Nanobody variants against the transcriptional regulator MntR

A glutamate near the end of a helix is the most distinctive residue of this site on MntR, a bacterial metal-sensing transcriptional regulator. The starting nanobody wraps its CDR2 loop around it. Nothing here was measured in the laboratory: the structures and the effects on binding are all computational predictions.

Target sequence: MQKSGEDYLEAVLALSEEHEKVRATDVALRLGVSKPSVNRAMKVLSQDGYIRQETYGDIHLTEKGKLKASQIYFRHKTLTSFLQEVLGVDPVIAEQDACLIEHDISSETMEKLASFLRSYQHK

Starting nanobody: QVQLQESGGGLVQPGGSLRLSCAASGFTFSNTNMSWVRQAPGEGREWVSYILGRGKVTYYADSVKGRFTIARDNVKNTLYLLMDSLKSDDTAVYYCARVLLQGFNPSDLDYLDVWGQGTQVTVSS

Predicted complex (target, then binder):
């Protein structure tokens, strides 16, 4: 999945918890992008099996999409917490840096970071 | 003090149904993702289901999909697992658990930081 595709998928997950129905306009507003950009991304995500888009524009996560979005979100939160709590990075910078790192880091490294953070938080 | 207390387990015949409850206290339940995990005799712990804080997004292990339903009541601070079409393979101690991080990894239970004591479910003819 491409980096921008992961950002869109994560946004759809968050919006699914906030709204009864998720529309392209909701995604556009949340990400600060144009509706045509959202429509293009949703087409790619649909072709890859991560979302299903209904005739009237409602966006739904597939089971594959829910799992992938949850993994992306977990990576994001773990990195943000590590940067803030362990390294003392400013919250705004930590959030931005987490967004940049999360798409390029291996599963093994994420598992080690999560394990370390859990031990660190229990000190 | 953070506490999770499961209830509703018991003995049931194959094909039967049970509803498990998990009473939560000591934290802001409505902001917290929750999970059900089970452990069969002599087995490791197996993830069953996961629900996000608002209750609108749910996840299920393949072994229970279509038969189990996870739900939550954020007014009563209670997590539920509705189990239908029970099989002998579902015999286990069932635990509710609090999610340490907002996301989850179904193959790794270390993201769960608070566990209840468990409730026994036995499916036997």
């Amino acid at each position: 999945m491409q980096k921008s595709g992961e950002d869109y998928l994560e946004a759809v997950l968050a919006l699914s918890e906030e709204h009864e129905k998720v529309r392209a306009t909701d995604v556009a507003l949340r990400l600060g992008v144009s509706k045509p950009s959202v429509n293009r991304a949703m087409k790619v995500l649909s072709q890859d099996g991560y979302i299903r888009q209904e005739t009237y524009g409602d966006i739904h996560l597939t089971e594959k999409g829910k799992l992938k979005a949850s993994q992306i979100y977990f990576r994001h939160k773990t990195l943000t917490s590590f940067l803030q709590e362990v390294l003392g990075v400013d919250p705004v910078i930590a959030e931005q840096d987490a967004c940049l790192i999360e798409h390029d880091i291996s599963s093994e490294t994420m598992e080690k970071l999560a394990s370390f953070l859990r031990s660190y938080q229990h000190k | 003090q953070v506490q999770l207390q499961e209830s509703g387990g018991g003995l049931v015949q194959p094909g039967g149904s049970l509803r498990l409850s998990c009473a939560a206290s000591g934290f802001t339940f409505s902001n917290t993702n929750m999970s059900w995990v089970r452990q069969a005799p002599g087995e490791g712990r197996e993830w069953v289901s996961y629900i996000l804080g608002r209750g609108k997004v749910t996840y299920y292990a393949d072994s229970v999909k279509g038969r189990f339903t996870i739900a939550r009541d954020n007014v009563k601070n209670t997590l539920y697992l509705l189990m239908d079409s029970l099989k002998s393979d579902d015999t286990a101690v069932y635990y509710c658990a609090r999610v340490l991080l907002q996301g989850f990894n179904p193959s790794d239970l270390d993201y769960l930081d608070v566990w209840g004591q468990g409730t026994q479910v036995t499916v036997s003819s």

Numbering runs sequentially along each chain and follows no antibody scheme. The glutamate is the target's Glu17, and the binder's Gly53, Arg54, Lys56 and Val57 hydrogen-bond to it through their backbone. Binder residues Leu52 and Val57 cover the target's Leu13, while Thr58 and Tyr59 bond to its Lys66. CDR3 reaches the target's Tyr73, Phe74 and Arg118. Each mutant is made from and compared with the template, meaning the best design so far, and every edit is to the binder.

The first mutant changes Gly103 to Ile and Asn105 to Lys, and the predicted effect is neutral. Gly103 only grazes the target's Ser70, Tyr73 and Phe74, and isoleucine grazes Phe74 alone. Asn105 has no consistent partner, and lysine just reaches the target's Glu111. The binder's Gln102 gains packing against Phe74, but neither new side chain engages much, which may be why little changes. The starting design remains the template.

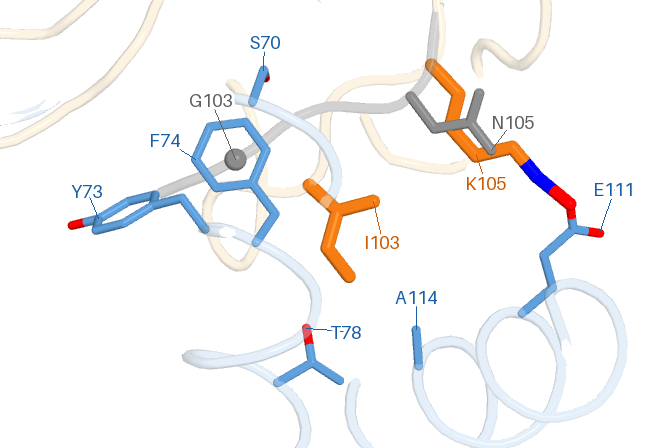
Gly103 to Ile and Asn105 to Lys, with old side chains in gray, new ones in orange and target residues, including Ser70, Tyr73, Phe74 and Glu111, in blue. These views use one predicted model apiece and draw its polar contacts as dashes; the text follows the consensus of the predictions, so the two can differ.

With Arg54 to Tyr and Gln102 to Trp, the nanobody is far less likely to bind, by the model. In the template, Arg54 lies against the target's Glu17 and bonds to it through the backbone, while Gln102 rests on the target's Tyr73. The mutant cannot be placed reliably, so there are no new contacts to interpret, and this pair alone cannot show which edit is responsible. Neither is kept.

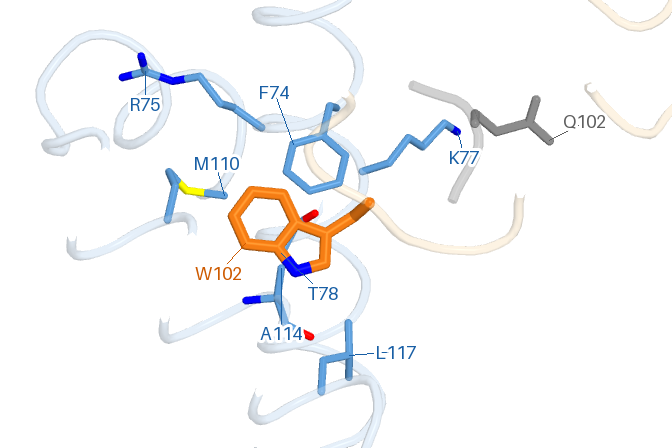
Gln102 to Trp, with the mutant laid onto the template's pose, near target residues including Phe74, Lys77 and Thr78.

Gln102 to Trp on its own leaves the predicted chance of binding about the same. The indole trades glutamine's contact with the target's Tyr73 for packing against Phe74, Lys77 and Thr78, further along the same helix. There appears to be room for a large aromatic ring, with no net reward, and the edit is dropped. This points to Tyr54 as the likelier cause of the previous loss.

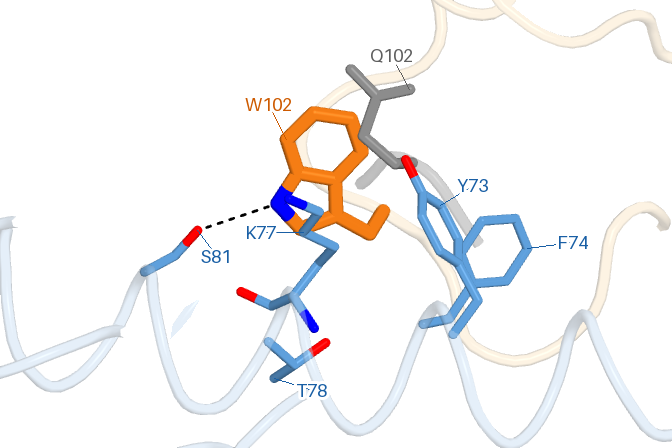
Gln102 to Trp beside the target's Tyr73, Phe74, Lys77, Thr78 and Ser81.

Pairing Arg54 to Tyr with Asp110 to Thr has a strongly negative predicted effect. The original residues make backbone hydrogen bonds to the target's Glu17 and Arg118, respectively, and the mutant has no dependable pose. Both mutants carrying Tyr54 fare badly, which suggests that a bulky ring disturbs the loop around Glu17, although that edit is not tested alone. The template is unchanged.

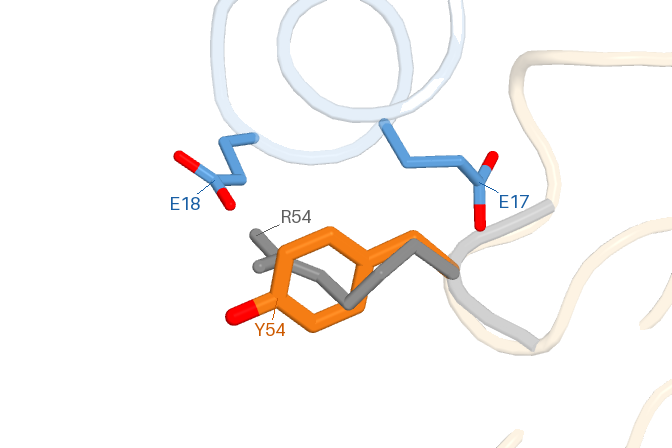
Arg54 to Tyr, with the mutant laid onto the template's pose, beside the target's Glu17 and Glu18.

Gly53 to Pro together with Lys56 to Arg makes the design more likely to bind, by the model. Lys56 forms a salt bridge with the target's Glu20, whereas arginine lies along its Ser16, Glu17 and His19 and keeps the backbone bond to Glu17. Proline has no amide hydrogen to donate, and position 53 loses its bond to Glu17, but the binder's Gly55 gains one. Proline may stiffen the turn, and arginine may cover the helix end better, though their shares cannot be separated. This mutant becomes the template.

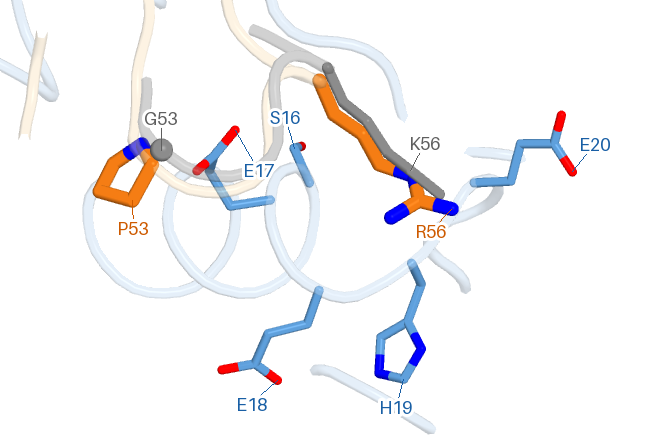
Gly53 to Pro and Lys56 to Arg against the target stretch from Ser16 to Glu20.

For Arg54 to Asn with Phe104 to Ser, the predicted effect is negligible. Asparagine preserves the packing and backbone bond to the target's Glu17 and adds a hydrogen bond to that residue's main chain, so position 54 does not seem to need a positive charge. Phe104 rests on the target's Leu67, whereas serine meets its Phe74, and the binder's Leu101 loses contact with that ring. Small gains and losses may cancel, and neither edit is carried forward.

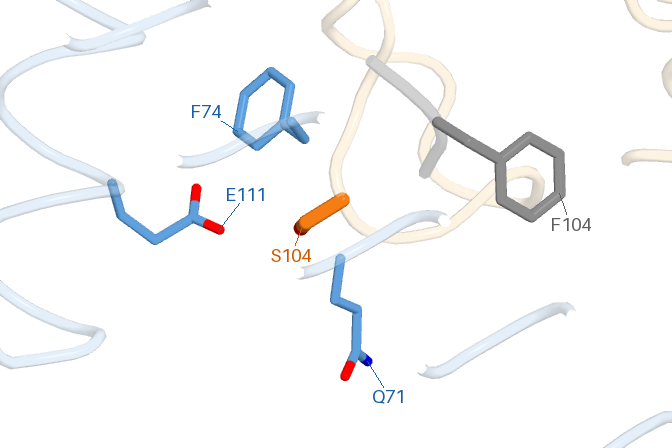
Phe104 to Ser, with the template laid onto the mutant's pose, near the target's Gln71, Phe74 and Glu111.

Changing Leu52 to His and Leu100 to Tyr makes binding much less likely, by the model. Histidine touches the target's Leu13 and Glu17, as leucine does. Leu100 lies against the target's Arg118 and His122, while tyrosine contacts Arg118 and Gln121 and hydrogen-bonds to Gln121 and the Leu117 backbone. Elsewhere, the binder's Tyr59 loses its bond to the backbone of the target's Lys66. A polar ring against Leu13 could cost more than the new bonds repay, but either edit may contribute. Both are discarded.

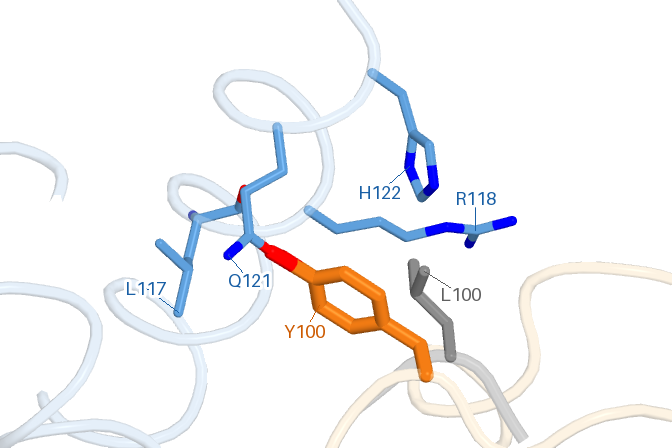
Leu100 to Tyr among the target's Leu117, Arg118, Gln121 and His122.

Leu101 to Ile has no appreciable predicted effect. Both side chains sit against the target's Phe74, and as they are alike in size and hydrophobicity, the position of the branch seems to matter little here. The template keeps leucine.

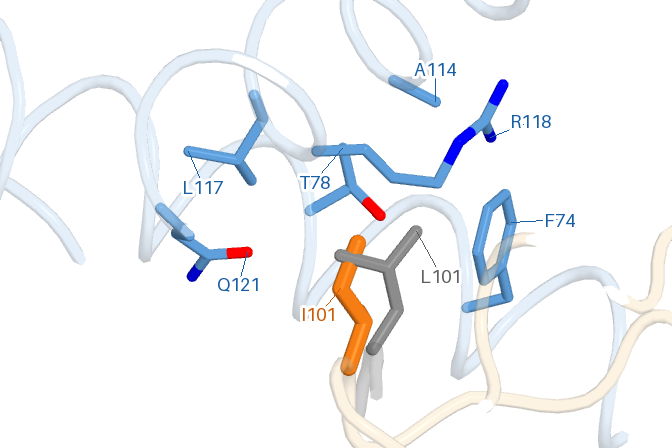
Leu101 to Ile, with target residues including Phe74, Thr78, Ala114 and Leu117.

When the edit is Arg56 to Asn, the predicted effect is negative. Asparagine retains the backbone bond and packing with the target's Glu17, and even adds a bond to its main chain, but no longer reaches Ser16 or His19. Arginine's length, and perhaps its charge beside this acidic stretch, appears to be worth more than the extra hydrogen bond. Arg56 stays.

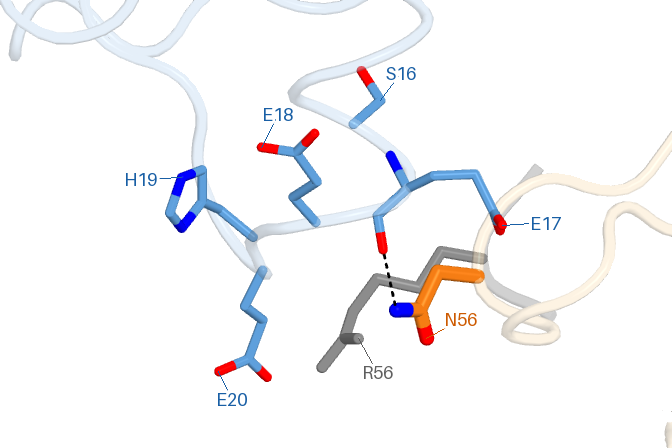
Arg56 to Asn beside the target's Ser16, Glu17, Glu18, His19 and Glu20.

The Leu52 to Arg mutant is far less likely to bind, by the model. Arginine still contacts the target's Leu13 and Glu17, and the binder's Phe104 picks up the target's Phe74, but Gly55 loses its backbone bond to Glu17. Although a positive charge near a glutamate might look attractive, no salt bridge appears. The long, charged side chain probably suits Leu13 poorly and unsettles the loop, and the edit is not kept.

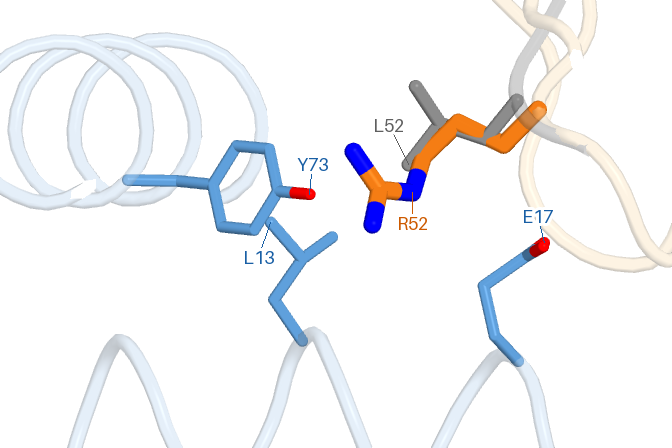
Leu52 to Arg near the target's Leu13, Glu17 and Tyr73.

Combining Arg56 to Gln with Val57 to Ile gives a negative predicted effect. Glutamine holds on to the target's Glu17 but gives up Ser16 and His19, as asparagine does. Isoleucine reproduces valine's contacts with the target's Leu13, Ser16, Glu17 and Lys66. The shorter reach at position 56 is the more evident explanation, though a cost from extra bulk at 57 cannot be excluded. The template stands.

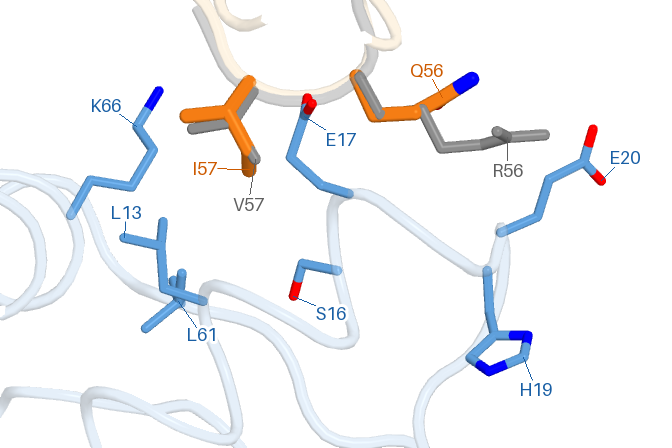
Arg56 to Gln and Val57 to Ile, with target residues including Leu13, Ser16, Glu17, His19 and Lys66.

Leu52 to Asn sharply lowers the modelled likelihood of binding. Leucine covers the target's Leu13 and Glu17, but with asparagine no trustworthy pose emerges, so new contacts cannot explain the loss. Taken with the arginine and histidine mutants, the result suggests that this position needs a nonpolar side chain of about leucine's shape. Leu52 is retained.

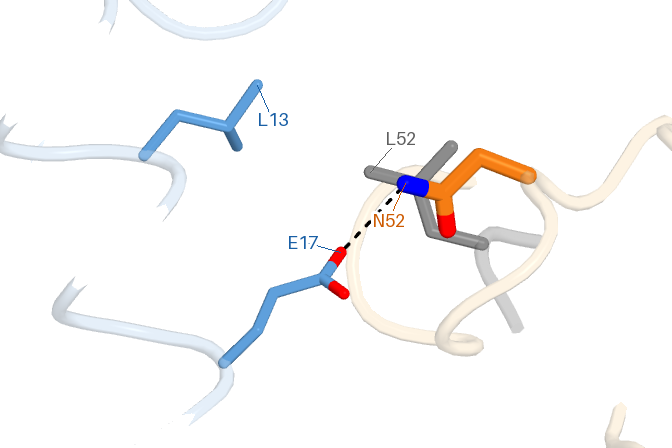
Leu52 to Asn beside the target's Leu13 and Glu17.

Gly55 to Asp and Thr58 to Leu together have a large negative predicted effect. In the template, the backbone of Gly55 bonds to the target's Glu17, and that of Thr58 to its Lys66. The mutant's position on the target is uncertain. Aspartate would bring a negative charge close to Glu17 and restrict a turn that may rely on glycine's flexibility, but the leucine could also be at fault. Neither edit goes forward.

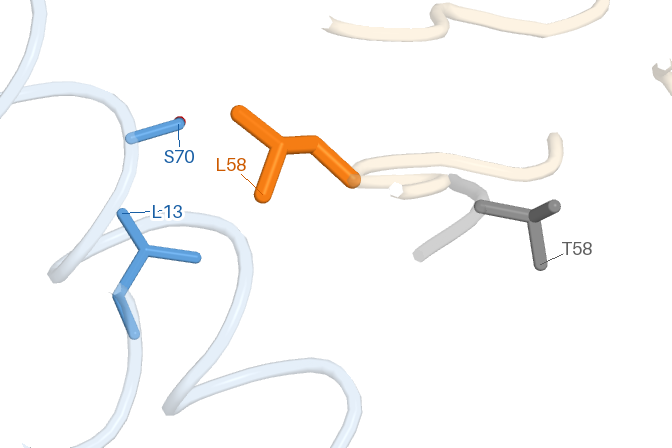
Thr58 to Leu, with the target's Leu13 and Ser70.

A mutant carrying Leu100 to Gln and Phe104 to Tyr is more likely to bind, by the model. Glutamine keeps leucine's contact with the target's Arg118 and lets go of His122. The ring at position 104 leaves the target's Leu67 to lie along Ser70, Gln71 and Phe74, a partly polar surface that plausibly suits tyrosine. Nearby, the binder's Leu101 gains the target's Lys77, and Gln102 gains its Phe74 and Ala114, while a salt bridge from framework Lys65 to the target's Glu63 is lost. The benefit may come from CDR3 settling differently as a whole, and neither edit can be credited alone. Both enter the template.

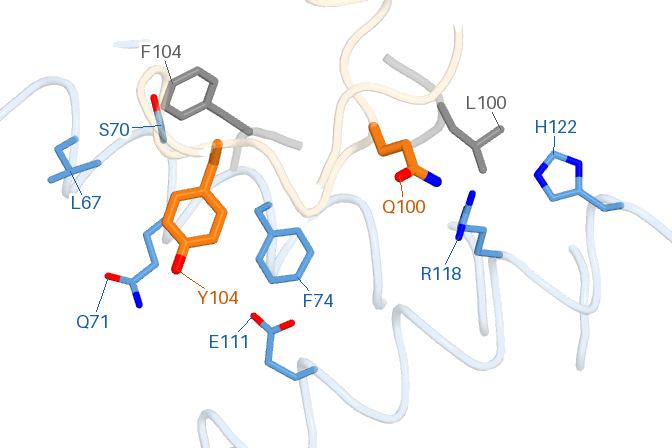
Leu100 to Gln and Phe104 to Tyr, with target residues including Leu67, Ser70, Gln71, Phe74, Arg118 and His122.

For Gly103 to Ala, the predicted effect is positive. Glycine has no lasting target contact in this template, whereas alanine's backbone hydrogen-bonds to the target's Ser70. The binder's Arg56 now reaches the target's Glu20, Gln100 bonds to its Gln121, and Lys65 regains the salt bridge with its Glu63. In exchange, the binder's Tyr59 loses a bond to Ser70, and Leu101 and Gln102 come away from the target's Phe74 and Ala114, respectively. Since the new bond uses the backbone, the methyl group may act by steadying the loop. Isoleucine here, on an earlier template and paired with Lys105, brings no gain, so size or context probably matters. Alanine is kept.

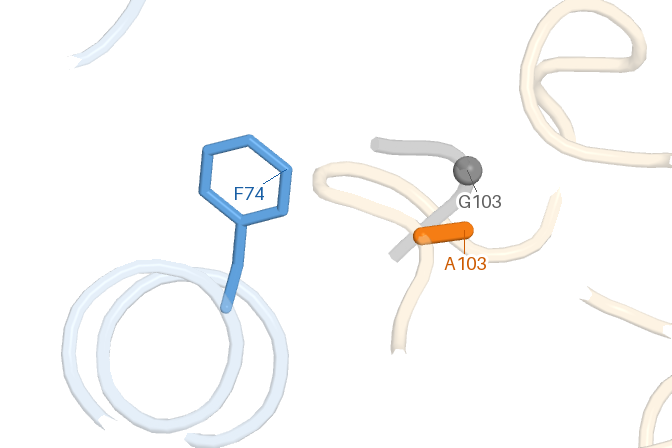
Gly103 to Ala near the target's Phe74.

That mutant is the best design overall, and by the model it is far more likely to bind than the start. It carries Gly53 to Pro, Lys56 to Arg, Leu100 to Gln, Gly103 to Ala and Phe104 to Tyr, and its interface is predicted with confidence.

Final nanobody: QVQLQESGGGLVQPGGSLRLSCAASGFTFSNTNMSWVRQAPGEGREWVSYILPRGRVTYYADSVKGRFTIARDNVKNTLYLLMDSLKSDDTAVYYCARVQLQAYNPSDLDYLDVWGQGTQVTVSS

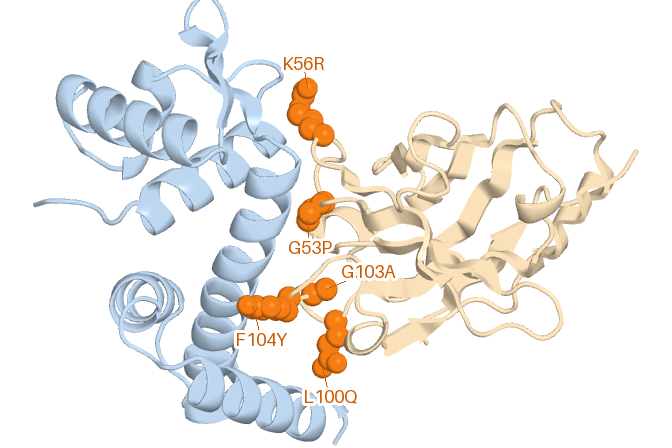
The whole final complex, with the target in pale blue, the binder in pale orange and the side chains that differ from the start as orange spheres.

Against MntR, the predictions favor a CDR2 whose backbone, from position 54 to 57, surrounds the target's Glu17, with nonpolar Leu52 and Val57 over its Leu13, and Thr58 and Tyr59 bonded to its Lys66. They favor the long, charged arginine at binder position 56, here alongside proline at 53 and glycine at 55. In CDR3, they favor a small alanine at 103 and the pairing of glutamine at 100 with tyrosine at 104, in a loop that meets the target's Ser70, Gln71 and Phe74 on one helix and Arg118 and Gln121 on another. Binder positions 101 and 102 are more forgiving, accepting isoleucine and tryptophan, respectively, without gain. The clearest things to avoid are a polar or charged residue at 52 and a shorter, neutral one at 56. Tyrosine at 54 and the combination of Asp55 with Leu58 are also disfavored, though the evidence for those comes only from paired edits.